# A minibinder against a PIN domain, substitution by substitution

The starting design is a 65-residue minibinder that lays its second helix and the following loop against a PIN domain-containing protein from the Terrabacteria group. Every structure and binding outcome here is computed, not measured.

Target: MIRYILDTDHVSLFQREHPLVMQQVNATDPQTMAVTIITLEEQVYGRLNRIRRATSAESLVSAYAKLRDTFDFFSRINLLSFPQEAGDCYAELVRQRIRVGTQDLKIAAIALCVKGIVVTRNQRDFCKVPGLELADWTVEELQR

Starting design: MSDYEEVVAVARYYFEKAKRTGDEDYWDAFLEALMELNRRFGAPFPVDVVTDEDAEAFLRRLESQ

Predicted starting complex, target first:
Amino acid sequence: MIRYILDTDHVSLFQREHPLVMQQVNATDPQTMAVTIITLEEQVYGRLNRIRRATSAESLVSAYAKLRDTFDFFSRINLLSFPQEAGDCYAELVRQRIRVGTQDLKIAAIALCVKGIVVTRNQRDFCKVPGLELADWTVEELQR
Amino acid sequence: MSDYEEVVAVARYYFEKAKRTGDEDYWDAFLEALMELNRRFGAPFPVDVVTDEDAEAFLRRLESQ
């Protein structure tokens, strides 16, 4: 079952091989980890931006290679959709005026639906979402 | 310095690095910081931030808040 949902910041850190994030990911059953389609959306936006920005054949080749790498990454990890239940949860969080940015609120809504732990550096904002469990894999764990 | 101001400073840092070096990986990091500002603080999404001029104008607005 999915237990850990990596926020966009952790996905980026993992892709850049941050040592503590890599250590935690390597120690965790991959079947229990997921990312959301919200993170996919954000990374694809960056890849499309780089394509728009490219001014040479070399930079254009590089930009499309990064887009392909992004597709490959998300094809090899559990990717959570944004279903109607998450949409309803998101709308309720908006009605409650939870002061968290809309993309993070969508991630929170997905996590609540699957009863997952959001793994994020931004615990200060995510803690505002009622009932959401959080972790931060950029810091050392306390002794268990 | 507030958490917002810290992320704006990170965005500025990576933009200046991208300009100096021409290394587009720093531009990617810059955009990631802008998207973090949208995610965490509701700052405007950087929908049309493509050129260095776009980026400077966008950063100046963020820095004036």
């Amino acid at each position: 079952m999915i237990r850990y949902i990596l926020d966009t910041d952790h996905v980026s850190l993992f892709q850049r091989e941050h040592p503590l994030v890599m250590q935690q990911v390597n120690a965790t059953d991959p079947q229990t980890m997921a990312v959301t389609i919200i993170t996919l959306e954000e990374q694809v936006y960056g890849r499309l931006n780089r394509i728009r920005r490219a001014t040479s054949a070399e930079s254009l080749v590089s930009a499309y290679a990064k887009l392909r790498d992004t597709f490959d990454f998300f094809s090899r990890i559990n990717l959570l959709s944004f279903p109607q239940e998450a949409g309803d949860c998101y709308a309720e969080l908006v009605r409650q005026r939870i002061r968290v940015g809309t993309q993070d609120l969508k991630i929170a809504a997905i996590a609540l639906c699957v009863k997952g732990i959001v793994v994020t550096r931004n615990q200060r904002d995510f803690c505002k979402v009622p009932g959401l469990e959080l972790a931060d894999w950029t810091v050392e764990e306390l002794q268990r | 310095m507030s958490d917002y101001e810290e992320v704006v400073a990170v965005a500025r840092y990576y933009f200046e690095k991208a300009k100096r070096t021409g290394d587009e990986d720093y531009w990617d990091a810059f955009l990631e910081a802008l998207m973090e500002l949208n995610r965490r603080f509701g700052a405007p999404f950087p929908v049309d931030v493509v050129t260095d001029e776009d980026a400077e104008a966008f950063l100046r607005r963020l820095e004036s808040q």

Early in helix 2, the binder's Glu24, Asp25, Asp28 and Glu32 meet a basic surface formed by the target's Arg16, Arg50, Arg53 and Lys66. Midway, binder Met35 rests on target Tyr45. Then the charges reverse: binder Arg39 pairs with target Glu42 and Asp104, and binder Arg40 with target Asp125. The loop's backbone hydrogen-bonds to the target's Tyr45, Asn49, Arg52 and Arg53.

Each design is made from, and compared with, the best so far, called the incumbent.

## Helix 1 and the middle of helix 2

D3E/M35F is predicted to destabilize the complex. Binder Glu3 loses the salt bridge that aspartate made with target Arg124, while Phe35 replaces methionine against target Tyr45. Some packing is gained elsewhere, but binder Asp28 releases target Lys66. The starting design stays.

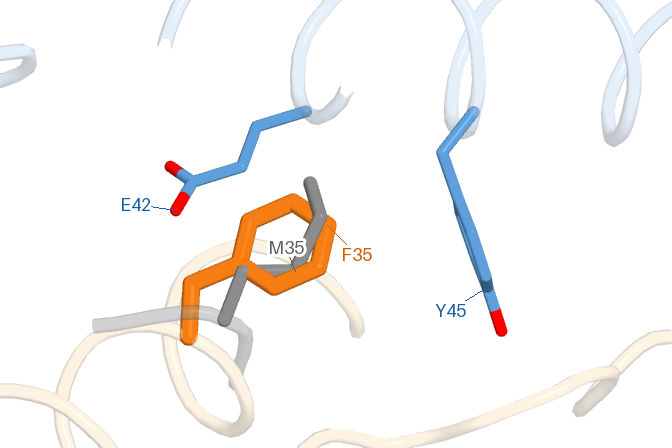
M35F beside target Glu42 and Tyr45, with the old side chain gray, the new one orange and target residues blue. The close-ups each come from a single predicted structure, whose polar contacts are dashed; the description keeps to bonds found in a majority of the models.

With D3E/A29R, predicted affinity rises, giving a new incumbent. This time Glu3 both pairs with and lies against target Arg124. Arg29 reaches target Arg16, which alanine did not, and binder Asp25 gains a salt bridge there, perhaps offsetting repulsion between the arginines.

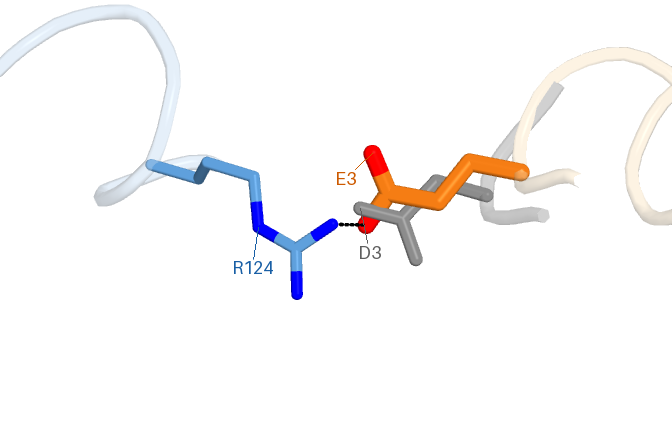
D3E beside target Arg124.

K17L/M35F/D54E raises computed binding and is carried forward. Binder positions 17 and 54 make no lasting target contact, and the Asp25 bridge to target Arg16 disappears. Phe35 covers target Glu42 and Tyr45, as the incumbent's methionine does, and adds Gly46. Glycine leaves room for a flat ring, a plausible benefit, though no substitution is isolated.

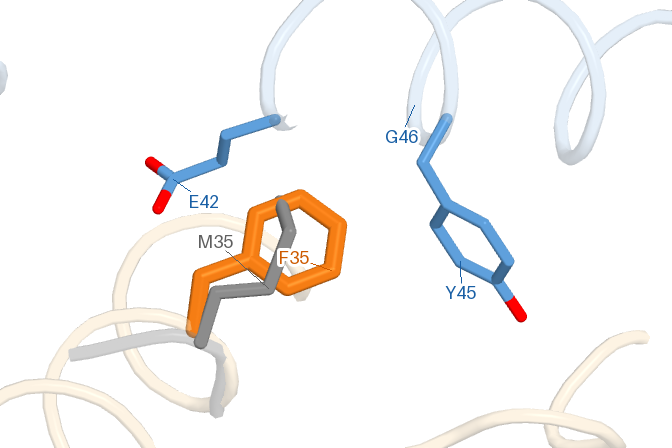
M35F with target Glu42, Tyr45 and Gly46.

## The ends of helix 2 and the loop

E24D/R40S leaves predicted affinity about level and is not adopted. The shorter Asp24 holds target Arg50 but loses Arg53. Ser40 preserves a hydrogen bond to target Asn122 without arginine's bridge to Asp125. These lost charge pairs appear dispensable.

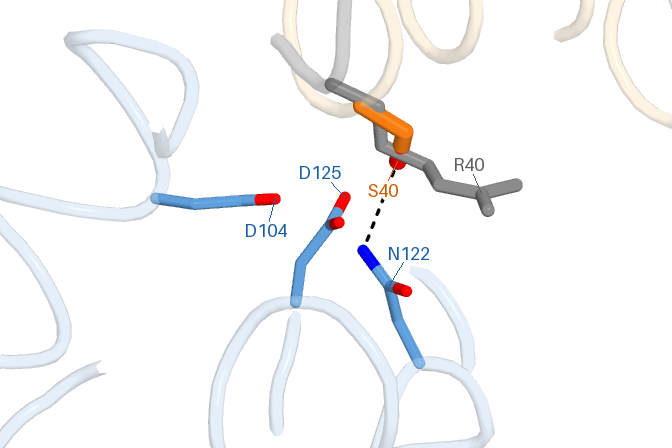
R40S near target Asp104, Asn122 and Asp125.

R29A/V50A is a much poorer predicted binder. Ala29 cannot reach target Arg16, and Ala50 keeps the backbone bond to target Arg53 but not valine's packing against it. Binder Phe35 also leaves target Gly46, so the effects seem to spread beyond the trimmed side chains.

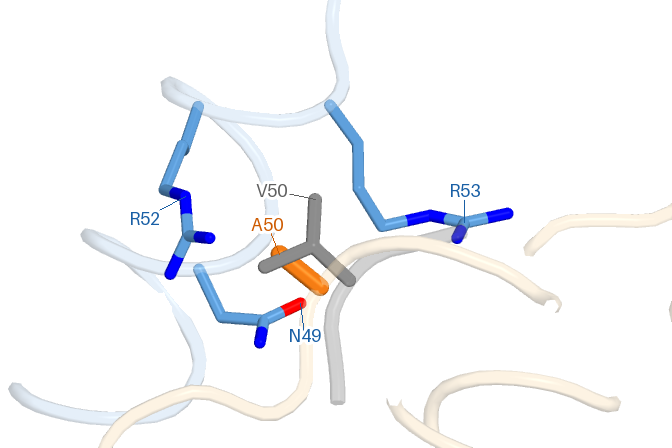
V50A with target Asn49, Arg52 and Arg53.

Computed binding goes down sharply with R40M/D52P. The replaced residues formed salt bridges with target Asp125 and Arg53, respectively, and the variant has no reliable placement. Proline might disturb helix 3, but that is conjecture.

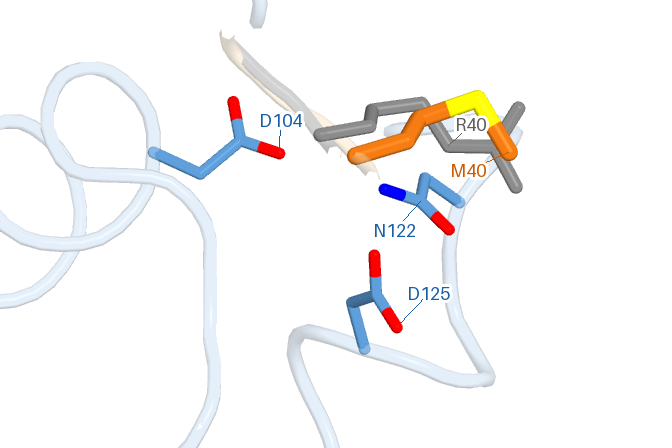
R40M near target Asp104, Asn122 and Asp125.

F35Y/R39T is predicted to destabilize the complex greatly. Tyr35 retains only target Tyr45. Thr39 merely grazes the site where arginine paired with target Glu42 and Asp104 and pressed against Thr8 and Gln103. A short, neutral side chain probably serves this acidic site badly, though tyrosine's hydroxyl may also contribute.

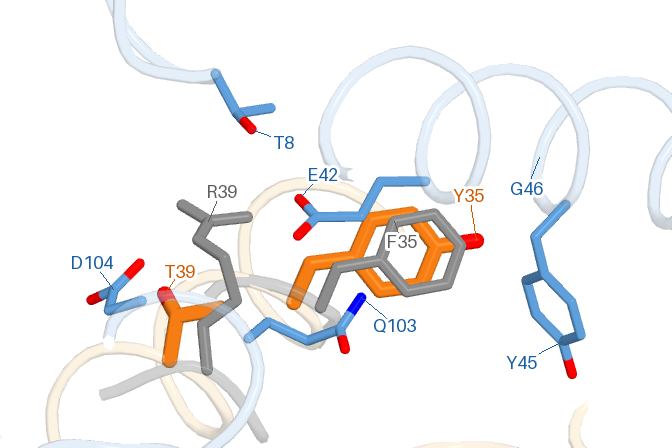
F35Y/R39T among target Thr8, Glu42, Tyr45, Gly46, Gln103 and Asp104.

For R40Y/V49A, predicted affinity falls steeply. The incumbent's Arg40 engages target Asn122 and Asp125, and its Val49 backbone bonds to target Asn49. The variant's position is too uncertain to say what replaces these contacts.

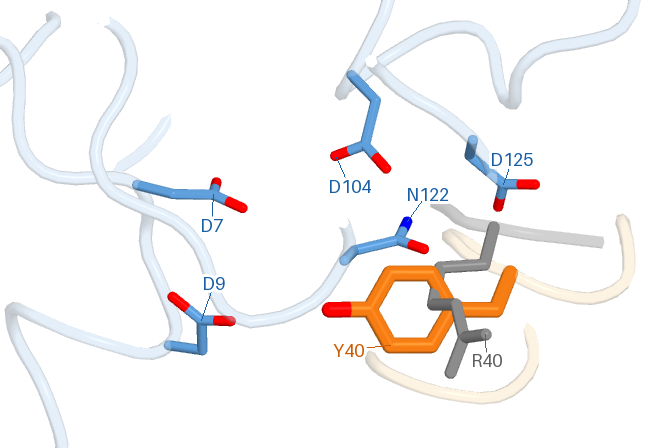
R40Y near target Asp7, Asp9, Asp104, Asn122 and Asp125.

V7T/V47E/D48N makes little difference to computed binding, so the incumbent stands. Binder position 7 remains outside the interface. The backbone bond from binder position 47 shifts from target Tyr45 to Arg52, while Asn48 gives up aspartate's bridge to that arginine. Gains and losses may cancel.

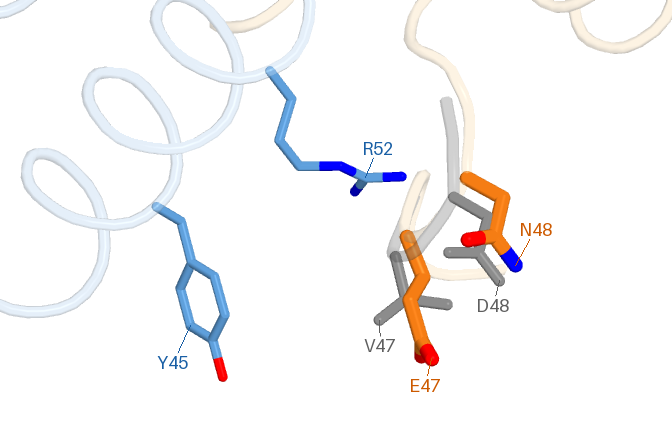
V47E/D48N beside target Tyr45 and Arg52.

R40T/V50D gives a far poorer predicted binder. Thr40 trades target Asn122 and Asp125 for a hydrogen bond to Asp104. Asp50 gains polar contacts with target Asn49 and Arg52 but loses valine's packing on Arg53, and binder Val47 releases target Tyr45. New polar contacts may not repay the cost of stripping water from a charge.

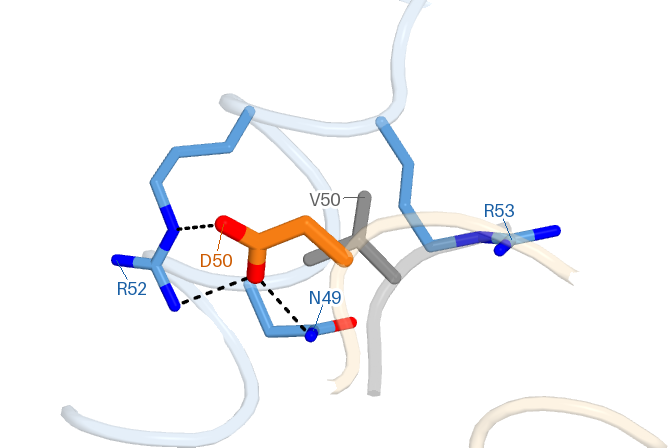
V50D with target Asn49, Arg52 and Arg53.

E24K/R40M sends computed binding far down, leaving no dependable pose. Lysine puts a positive charge where glutamate paired with target Arg50 and Arg53, so repulsion is plausible. However, methionine also removes the polar group that met target Asn122 and Asp125.

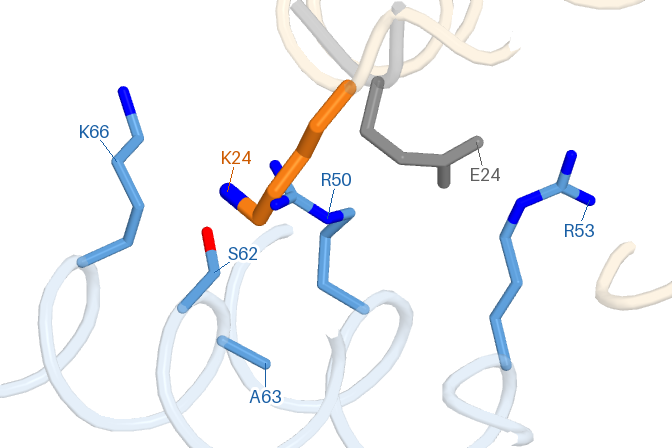
E24K laid onto the earlier design's pose, near target Arg50, Arg53 and Lys66.

With R29A/V49I, predicted affinity drops markedly. Ile49 keeps the backbone bond to target Asn49, but Ala29 loses target Arg16, and binder Phe35 again leaves target Gly46. Every design combining Ala29 with Phe35 lacks that glycine contact, suggesting that a larger residue 29 helps seat the ring.

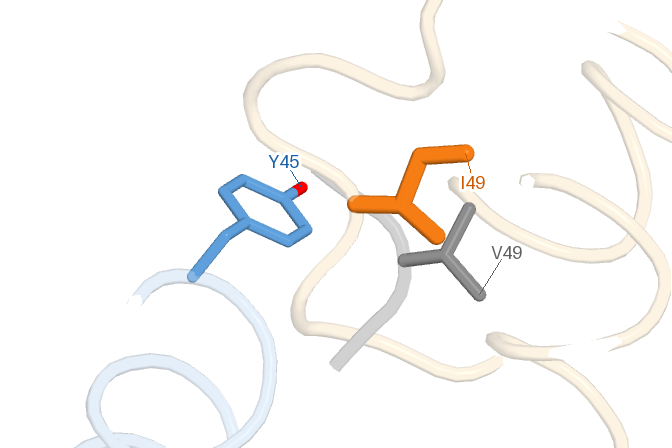
V49I beside target Tyr45.

## Along the face of helix 2

W27Y/R39F is predicted to destabilize the complex severely, and no trustworthy arrangement emerges. Binder Trp27 had hydrogen-bonded to target Asn49 and leaned on Arg53. Phenylalanine cannot reproduce the salt bridges of binder Arg39, a likely cost, though the two substitutions cannot be separated.

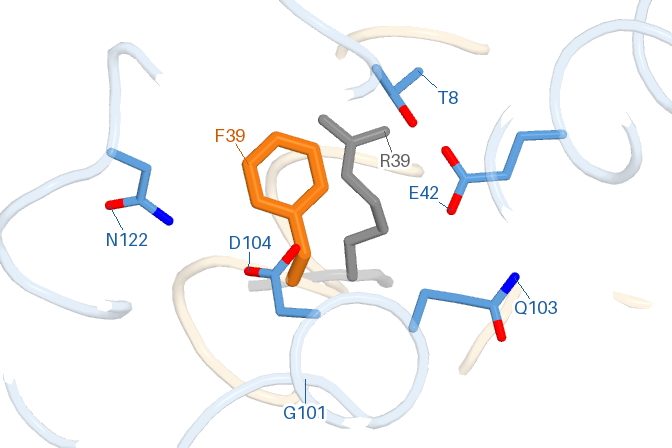
R39F among target Thr8, Glu42, Gly101, Gln103, Asp104 and Asn122.

R29Y/E32Q holds computed binding roughly steady and is not kept. Tyr29 lies against target Arg16 without arginine's like charge, while Gln32 forfeits glutamate's salt bridge there. This fits bulk mattering more than charge at binder position 29.

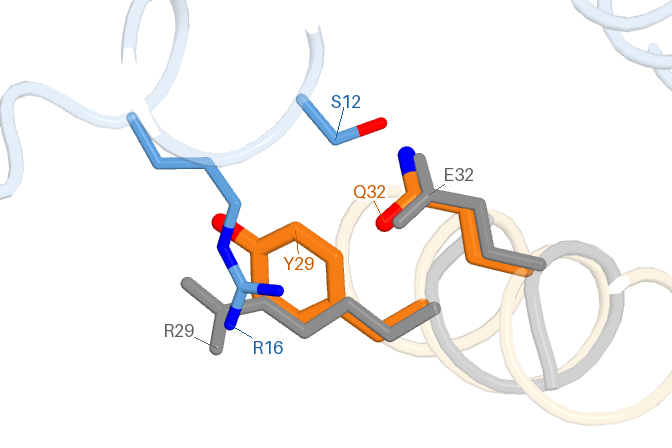
R29Y/E32Q near target Ser12 and Arg16.

## The loop and its neighbors on helix 2

Predicted affinity falls a long way with R40H/V49T/V50Q. The original residues engaged target Asn122, Asp125, Asn49, Arg52 and Arg53. The variant cannot be placed with confidence, so its contacts offer no explanation.

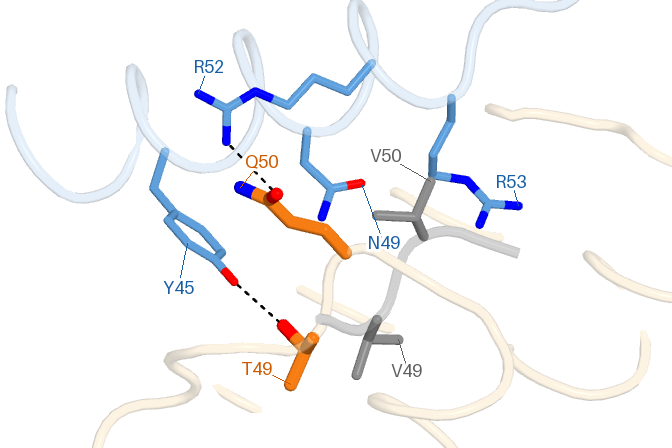
V49T/V50Q with target Tyr45, Asn49, Arg52 and Arg53.

V47L/D48W/V49T is a much poorer predicted binder. The backbone bonds to target Tyr45 and Asn49 survive, but Trp48 sacrifices the bridge to target Arg52 and only brushes Tyr45. Losing that bridge was tolerated with Asn48, so tryptophan's bulk or the valine replacements are likelier causes.

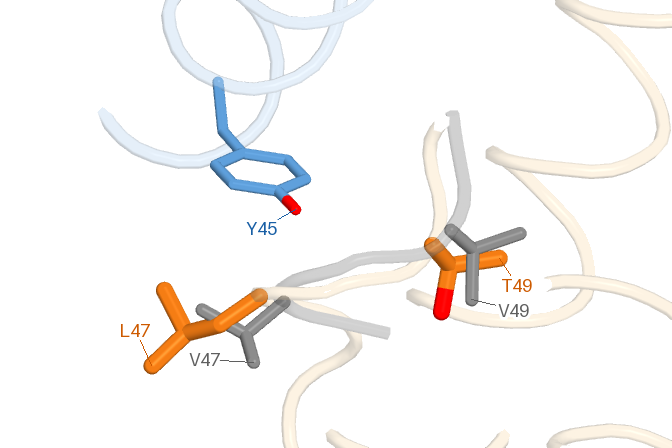
V47L/V49T beside target Tyr45.

L31F/V49A lowers computed binding drastically, and the pose becomes uncertain. Both original residues met target Asn49, leucine by packing and valine through its backbone. Phenylalanine may crowd that spot, or alanine may loosen the loop.

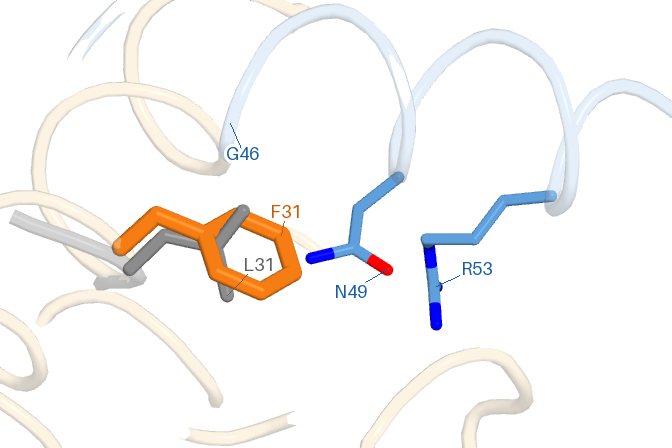
L31F near target Gly46, Asn49 and Arg53.

E36A/V47E is predicted to stabilize the complex and becomes the incumbent. Binder position 36 has no persistent target contact before or after. Glu47 keeps the backbone bond to target Tyr45 and adds another to Arg52. Unlike in the earlier V47E design, binder Asp48 remains, and a more acidic loop may suit this basic surface, although E36A could also contribute.

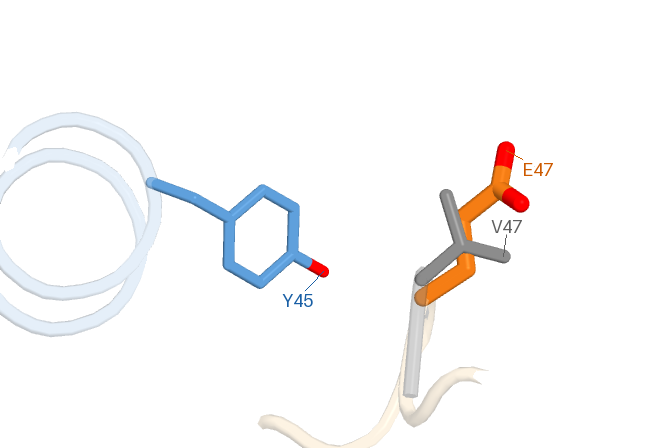
V47E beside target Tyr45.

## The whole interface

The best design carries D3E/K17L/A29R/M35F/E36A/V47E/D54E. It is a far better predicted binder than the start, with a confidently modelled interface.

Final design: MSEYEEVVAVARYYFELAKRTGDEDYWDRFLEALFALNRRFGAPFPEDVVTDEEAEAFLRRLESQ

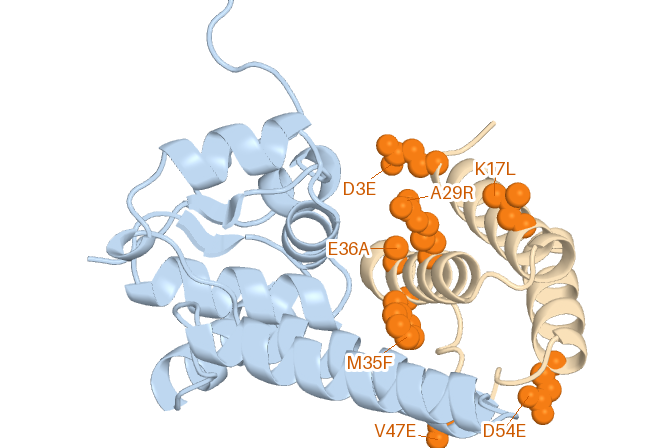
The final complex, with the target pale blue, the binder pale orange and side chains that differ from the start as orange spheres.

The predictions favor a binder that mirrors the target's charges. Binder Arg39 fills the acidic site of target Asp9, Glu42 and Asp104, while acids at binder positions 24, 25, 28, 48 and 52 face target Arg50, Arg52, Arg53 and Lys66. Between these regions, they favor binder Trp27 and Leu31 against target Asn49, and Phe35 over target Tyr45 and Gly46, accompanied by a large residue 29 such as arginine or tyrosine. In the binder's loop, they favor intact backbone hydrogen bonds, Glu47 beside Asp48, and valines at 49 and 50.

Because substitutions come in groups, the cautions are inferences. The predictions disfavor replacing binder Arg39 or either of those valines, returning position 29 to alanine, and placing lysine at 24 or proline at 52. At binder position 40, arginine is the safest choice and serine appears tolerated, whereas methionine, tyrosine, threonine and histidine occur only in much poorer predicted binders.